# Exploring a minibinder's interface with a bivalve globin

The target was a globin domain-containing protein from Pteriomorphia, with this sequence: MGCTLSGIEDANREKRELETYVTAEDIRLVKESWKIVGQDLDGAGMMVFHKLFEKNKDLKRLFQNMTHTEADGELVLDEERLRAHSRIVMDGLGAAVESLEDSVILTNILIVMGERHAGYNVRPEMVSLLWPAIRDTFKEKLEDDFTPDIARAWTHVFDYLKARFQEGIRRGRNQKNEM

The starting design was a 76-residue minibinder: MSDDDDERERERRERALEEMRESFKRVLEPLRSHVSPADRKRYRRIVLRLMAMAVQLFPPDYDAAEEFLRLFRKLL

Here is the predicted structure of the unmutated complex.
Amino acid sequence: MGCTLSGIEDANREKRELETYVTAEDIRLVKESWKIVGQDLDGAGMMVFHKLFEKNKDLKRLFQNMTHTEADGELVLDEERLRAHSRIVMDGLGAAVESLEDSVILTNILIVMGERHAGYNVRPEMVSLLWPAIRDTFKEKLEDDFTPDIARAWTHVFDYLKARFQEGIRRGRNQKNEM
Amino acid sequence: MSDDDDERERERRERALEEMRESFKRVLEPLRSHVSPADRKRYRRIVLRLMAMAVQLFPPDYDAAEEFLRLFRKLL
């Protein structure tokens, strides 16, 4: 199956997969709301990760690139590192939004990234933990513009991103087991 | 001992970087069949931004991940 699919057959399958999660209207709403959120990616990124760690206090140990250890041994958020690295996350989310109309590209990237992370003991639920922090950030940034339709559109997009990344992880783990 | 250890560490790092380059090529290869030559630079940048995000979100090995991102910026 994998070696028998042409680029066209792969494209059609992945386009159909995207369409089970995300409508054209979802894409329009996500791009529209992103124009507002994207005006302050540093602020949005900082808020997302503050909310993530408030909701999941044990996660700081997984994000050494955003933390440092104080003299008493306490692991705390490093505001300078947090700003830099959370901006990278928000920039990547913007790239995902930009590529929603190119389902073959986005899907392939997500699957390969999942395959590469299969060997890192990645917790697949991390995407599920990230979404409430992003949702609450968007609610604050968009205020009255955070309509139920926009919230649903972003939920559909995140479900798609999660499903394809987790599929990549599953594929990477199966490849190791078949060796 | 110290010199031998430094050389072995350098060789391990270089091998890890080559494996990461091969992963990046695997992400890019399907794009050649779906993306016009005029759009390939734009889509390579999209790939880099998405890979950079994934590294920040799922980071069991930050040292390797940071070196991976440094390499990918050079491939743009």
């Amino acid at each position: 199956m994998g070696c028998t699919l042409s680029g066209i057959e792969d494209a059609n399958r992945e386009k159909r997969e995207l369409e089970t999660y995300v409508t054209a209207e979802d894409i329009r709403l996500v791009k529209e709301s992103w124009k507002i959120v994207g005006q302050d990616l540093d602020g949005a990124g900082m808020m997302v990760f503050h909310k993530l760690f408030e909701k999941n206090k044990d996660l700081k140990r997984l994000f050494q690139n955003m933390t440092h250890t104080e003299a008493d041994g306490e692991l705390v958020l490093d505001e300078e590192r947090l700003r830099a690295h959370s901006r990278i996350v928000m920039d990547g989310l913007g790239a995902a939004v930009e590529s929603l109309e190119d389902s073959v590209i986005l899907t392939n990237i997500l699957i390969v990234m999942g395959e590469r992370h299969a060997g890192y003991n990645v917790r697949p639920e991390m995407v599920s933990l990230l979404w409430p922090a992003i949702r609450d950030t968007f609610k604050e940034k968009l205020e009255d513009d955070f309509t139920p339709d926009i919230a649903r559109a972003w939920t559909h997009v995140f479900d798609y991103l999660k499903a394809r990344f987790q599929e990549g992880i599953r594929r990477g783990r199966n490849q190791k087991n078949e060796m | 001992m110290s010199d031998d250890d430094d050389e072995r560490e350098r060789e391990r790092r270089e091998r890890a970087l080559e494996e990461m380059r091969e992963s990046f090529k695997r992400v890019l290869e399907p794009l050649r069949s779906h993306v016009s030559p005029a759009d390939r630079k734009r889509y390579r940048r999209i790939v880099l931004r998405l890979m950079a995000m994934a590294v920040q979100l799922f980071p069991p090995d930050y040292d390797a991940a940071e070196e991976f991102l440094r390499l990918f910026r050079k491939l743009l």

The binder's second helix lay across a largely hydrophobic target surface that included Val89, Ala95, Ile109 and Met113. Its first helix ran past target Ile105, Val112 and Arg116, and the loop after the second helix reached target His117 and Tyr120.

All structures and binding effects here were computed, and only experiments could confirm them. Each step changed the best design so far, called the parent. Changed residues are always the binder's.

## Step 1: Threonine in place of Arg49, glutamine in place of Arg73

With these changes included, the binder was predicted to underperform the parent. Arg49 had formed salt bridges with target Asp91 and Glu98 and a hydrogen bond to the Asp91 backbone. Short, neutral threonine kept only the packing, and a new bridge from binder Arg45 to target Glu98 apparently did not compensate. Position 73 had no lasting contact either way.

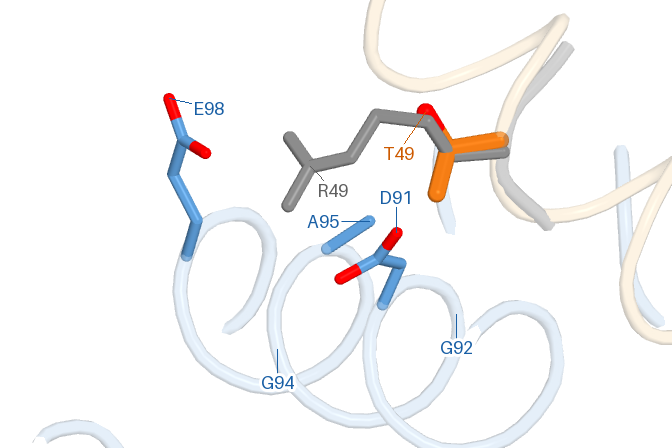
Threonine in place of Arg49 near target Asp91, Ala95 and Glu98, with the old side chain gray, the new one orange and target residues blue. Here and below, any dashes link polar atoms that lie close in one sampled model; the text counts only contacts that most of the models share.

## Step 2: Leucine in place of Phe58, serine in place of Tyr62

This pair appeared to impair predicted binding. Phe58, in the loop, had nestled among target His117, Met126, Val127 and Phe165, whereas leucine rested against target Tyr120 instead. Serine gave up Tyr62's contact with target Gln64, so either lost ring could have mattered.

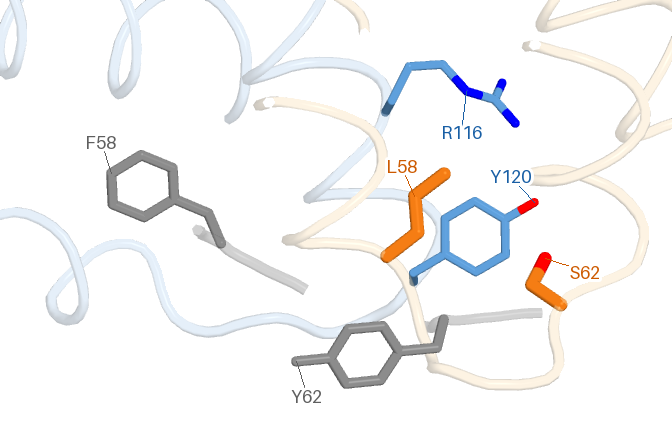
Leucine in place of Phe58 and serine in place of Tyr62, with target Arg116 and Tyr120 and the old binder overlaid on the new pose.

## Step 3: Threonine in place of Ala52, glycine in place of Arg73

The computed call was weaker binding than the parent's. Threonine packed against target Ile88, which alanine had only grazed, so contacts do not explain the loss. Glycine may have destabilized the third helix.

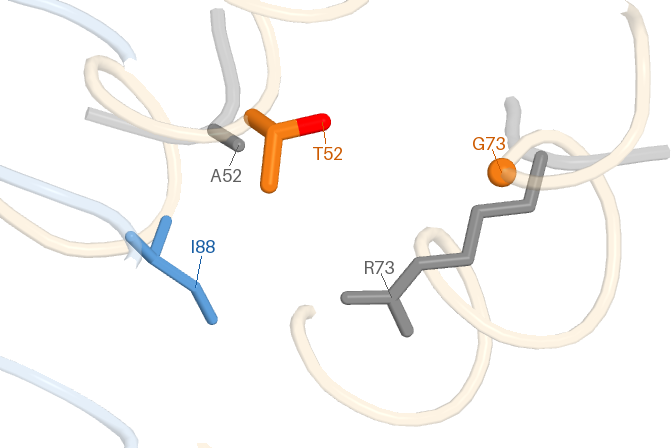
Threonine in place of Ala52 and glycine in place of Arg73, with target Ile88.

## Step 4: Phenylalanine in place of Arg12, alanine in place of Gln56

Carrying this pair, the binder was expected to outbind the parent. Arg12 had lacked a steady partner, while phenylalanine brought the first helix into contact with target Tyr120. Alanine gave up Gln56's hydrogen bond to target Asn65 and its packing with target Ile88 and Val89, but still met target His85. The aromatic pairing was a plausible benefit, though neither change was tried alone. This design became the parent.

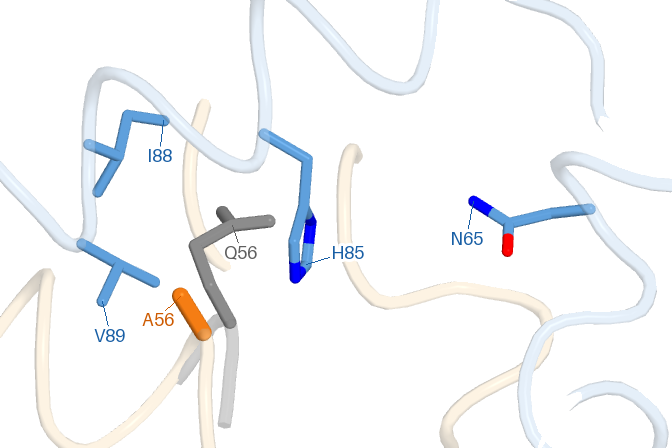
Alanine in place of Gln56, with target Asn65, His85, Ile88 and Val89.

## Step 5: Alanine in place of Ile46, phenylalanine in place of Met53

These second-helix changes appeared to impair predicted binding severely. Alanine lost Ile46's packing against target Glu98. Phenylalanine added target Leu93 to methionine's partners, Val89 and Gly92, but binder Ala56 and Leu57 each lost a contact. A rigid ring may have fitted this spot less well than flexible methionine.

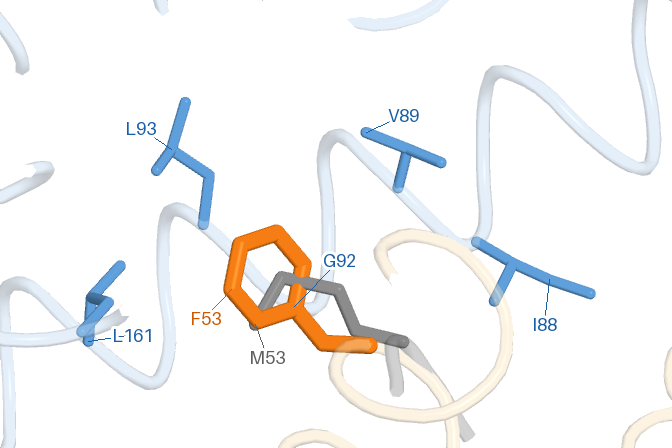
Phenylalanine in place of Met53, with target Val89, Gly92 and Leu93.

## Step 6: Glutamine in place of Glu9, glycine in place of Pro60

The prediction here was weakened binding. Position 9 made no stable contact before or after. Glycine lost proline's packing against target Tyr120 and may also have loosened the loop.

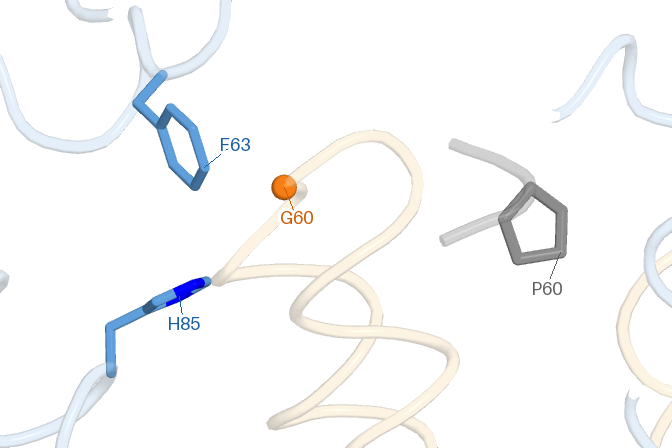
Glycine in place of Pro60, with target Phe63 and His85 and the old binder overlaid on the new pose.

## Step 7: Methionine in place of both Phe58 and Pro60

With both methionines, the binder was expected to trail the parent. Met60 preserved the contact with target Tyr120. Met58 touched target His117 and Tyr120 but left the hydrophobic pocket around target Met126, Val127 and Phe165, a likely cost.

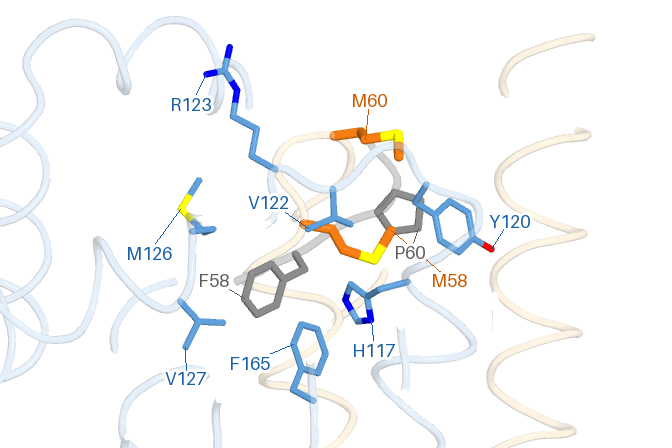
Methionine in place of Phe58 and Pro60, with target His117, Tyr120, Met126, Val127 and Phe165.

## Step 8: Tyrosine in place of Met20, methionine in place of Val47

This combination appeared to reduce modelled binding. Met20 had leaned on target Met113, while the bulkier tyrosine found no regular partner. Met47 touched target Ile109 just as valine had, so its extra length brought no obvious benefit.

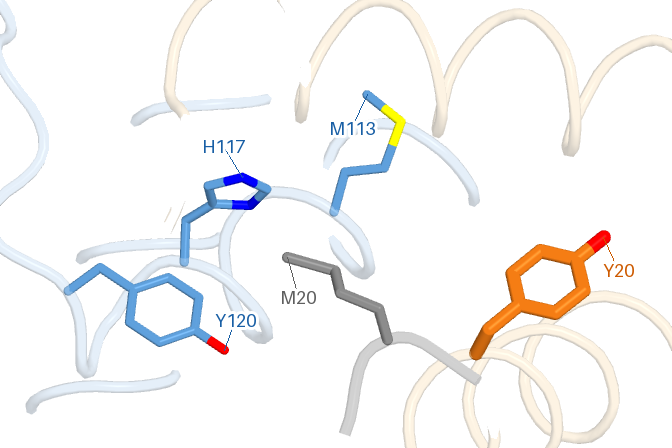
Tyrosine in place of Met20, with target Met113, His117 and Tyr120.

## Step 9: Glutamate in place of Arg8, glutamine in place of Met51

The computed verdict was weaker binding. Position 8 remained without a steady contact. Met51 had packed against target Met113, but glutamine only brushed it, and the pose shifted. A polar amide probably suited this greasy patch poorly.

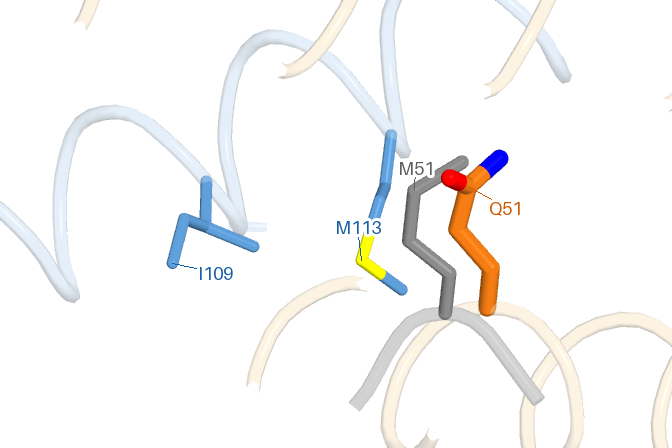
Glutamine in place of Met51, with target Ile109 and Met113.

## Step 10: Tyrosine in place of Ser23, leucine in place of Phe58

With these included, the binder was predicted to fall far behind the parent. Tyrosine still touched target Arg116 but lost serine's hydrogen bond to it. Leucine kept only target His117 from Phe58's pocket, and the binder moved. Losing both holds may explain the size of the drop.

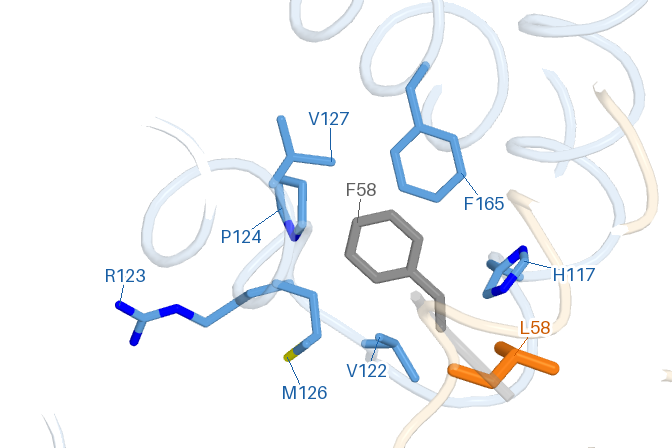
Leucine in place of Phe58, with target His117, Met126, Val127 and Phe165.

## Step 11: Valine in place of Phe58, tyrosine in place of Pro60

This pair appeared to leave predicted binding about the same. Valine retained only target His117, and tyrosine traded proline's contact with target Tyr120 for glancing ones. New contacts elsewhere, including a hydrogen bond from binder Asp63 to target Asn65, may have offset the losses. The parent stayed.

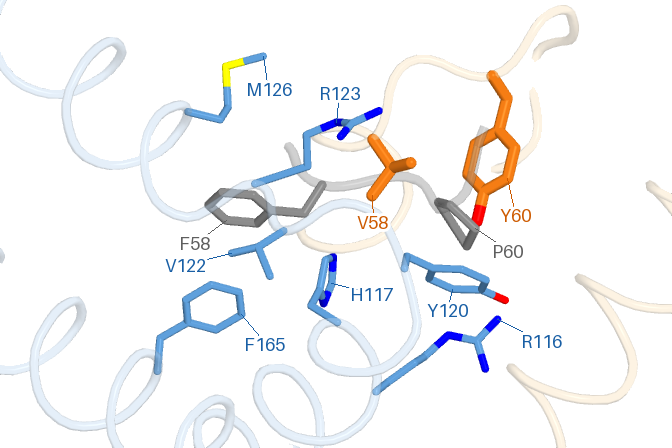
Valine in place of Phe58 and tyrosine in place of Pro60, with target Arg116, His117 and Tyr120.

## Step 12: Methionine in place of Phe58, arginine in place of Glu66

The modelled result was weaker binding. Methionine again missed the pocket, settling against target Arg116 and His117. Glu66 had skimmed target Asn65 and Arg81, while arginine made no lasting contact, perhaps because like charges repel.

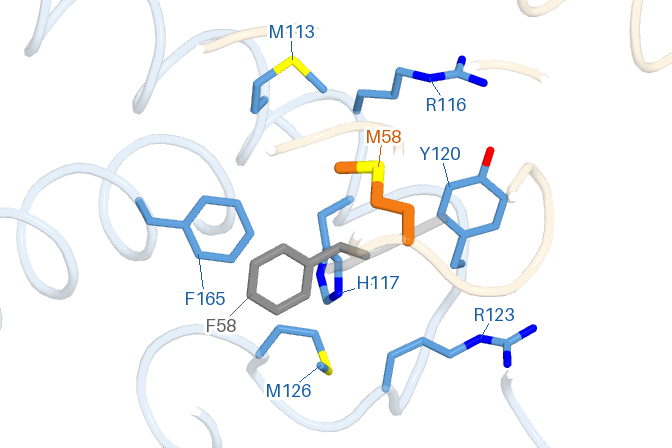
Methionine in place of Phe58, with target Arg116, His117, Met126 and Phe165.

## Step 13: Asparagine in place of Tyr43, tyrosine in place of Arg73

So changed, the binder was expected to underperform the parent. Asparagine still met target Ile105 but lost Tyr43's hydrogen bond to target Asp102, probably for lack of reach. Tyr73 lost arginine's faint touch on target Ile88.

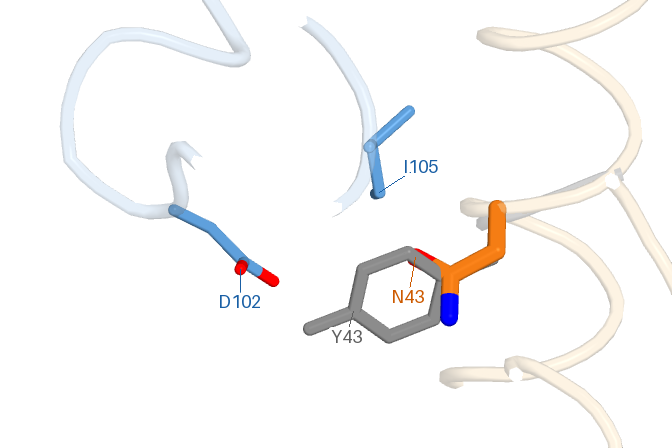
Asparagine in place of Tyr43, with target Asp102 and Ile105.

## Step 14: Valine in place of Ala16, leucine in place of Phe58

These changes appeared to weaken predicted binding. Valine, like alanine, hardly reached target Tyr120. Leucine sat against target His117 and Tyr120, again giving up the deeper pocket contacts.

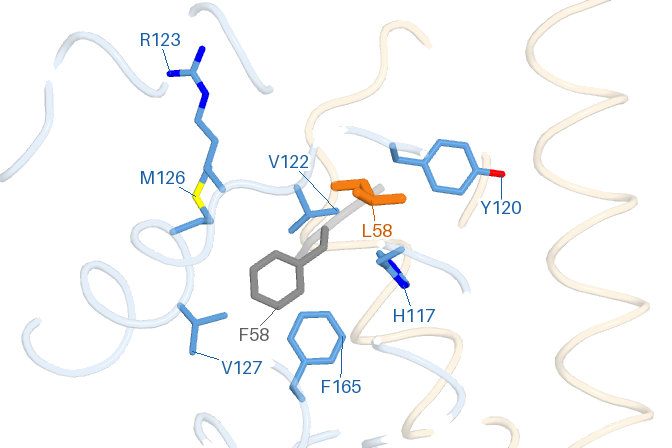
Leucine in place of Phe58, with target His117, Tyr120, Met126 and Phe165.

## Step 15: Valine in place of Leu57, isoleucine in place of Pro60

The computed call favored the parent. Valine kept leucine's partners, target Val89 and Leu130, and isoleucine added target His117 and Val122 to the Tyr120 contact. Those contacts do not explain the decline, though binder Met20 and Ser23 lost packing elsewhere.

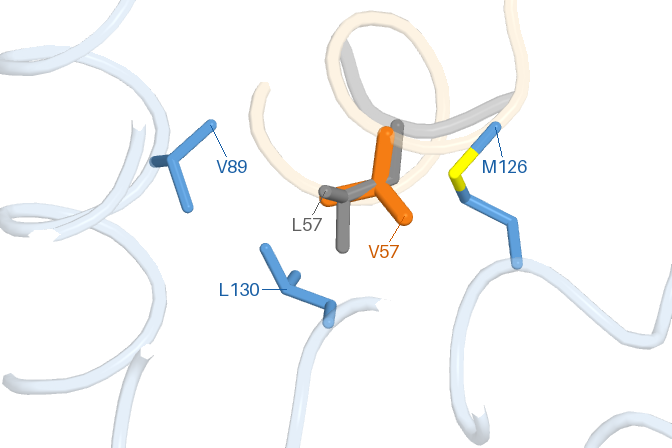
Valine in place of Leu57, with target Val89, Met126 and Leu130.

## Step 16: Tryptophan in place of Ala16, isoleucine in place of Leu69

With this pair, the binder was predicted to track the parent closely. Tryptophan packed against and hydrogen-bonded to target Tyr120, which alanine had scarcely reached, and Ile69 kept leucine's contact with target Ile88. The added contact brought no clear gain, and the parent stayed.

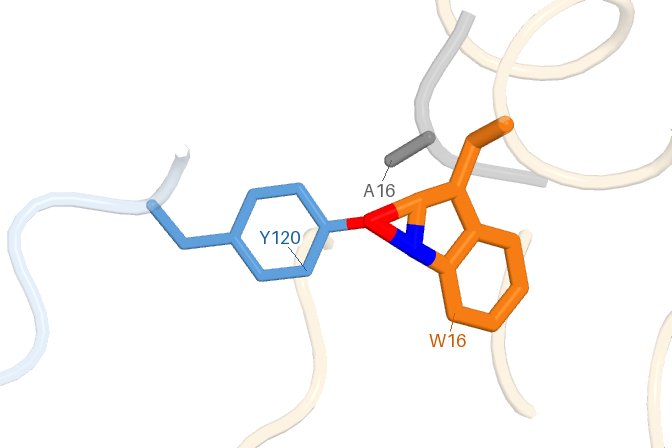
Tryptophan in place of Ala16, with target Tyr120.

## Step 17: Phenylalanine in place of Pro30, glutamine in place of Glu66

This combination appeared to improve predicted binding. Pro30 had made no steady contact, whereas phenylalanine spread over target Val104, Ile105 and Asn108. Gln66 only grazed target Ala84 and Ile88, and the pose shifted. Covering a hydrophobic patch and removing a helix-straining proline were plausible benefits, though the two changes were not separated. Both were kept.

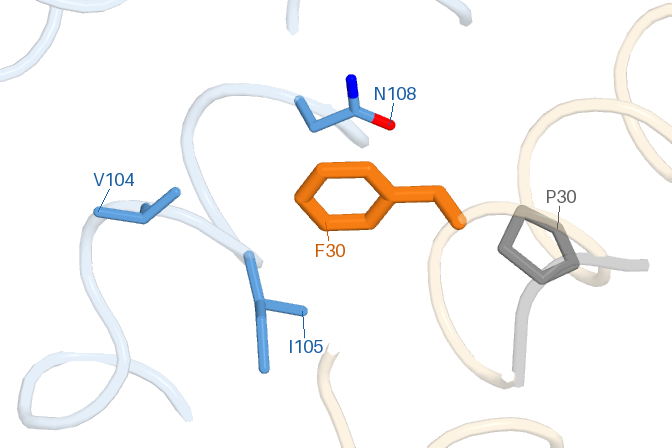
Phenylalanine in place of Pro30, with target Val104, Ile105 and Asn108.

## The final design

The best design came from step 17: MSDDDDEREREFRERALEEMRESFKRVLEFLRSHVSPADRKRYRRIVLRLMAMAVALFPPDYDAAQEFLRLFRKLL

It carried Phe12, Phe30, Ala56 and Gln66, and was predicted to bind far better than the start, with a confidently modelled interface.

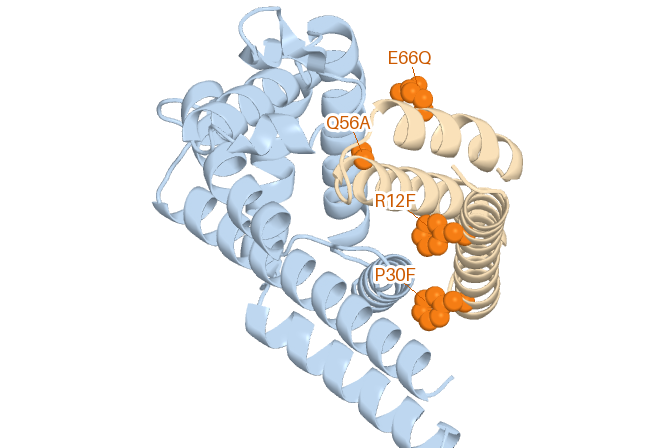
The final complex, with the target pale blue, the binder pale orange and the changed side chains as orange spheres.

## What this target wants

The predictions favored a hydrophobic second helix, with binder Ile46, Val47, Leu50, Met51, Met53 and Leu57 covering the surface around target Val89, Ala95, Ile109 and Met113. At its edge, they favored long polar side chains: binder Arg49 for target Glu98 and Asp91, and binder Tyr43 for target Asp102.

Both predicted gains put phenylalanine on the first helix, at position 12 against target Tyr120 and at 30 against target Val104 and Ile105, accompanied by small Ala56 and neutral Gln66 respectively. Binder Phe58 suited the pocket at target Met126, Val127 and Phe165. No design replacing it or Pro60 came out ahead, although one replacing both held level.

Since changes always came in pairs, the warnings are tentative. The predictions argued against shortening binder positions 43, 46 and 49, putting rings at 20, 23 or 53, and making 51 polar. Every design that replaced Arg73 also fell behind despite its minimal contact, so a contact list alone was an incomplete guide.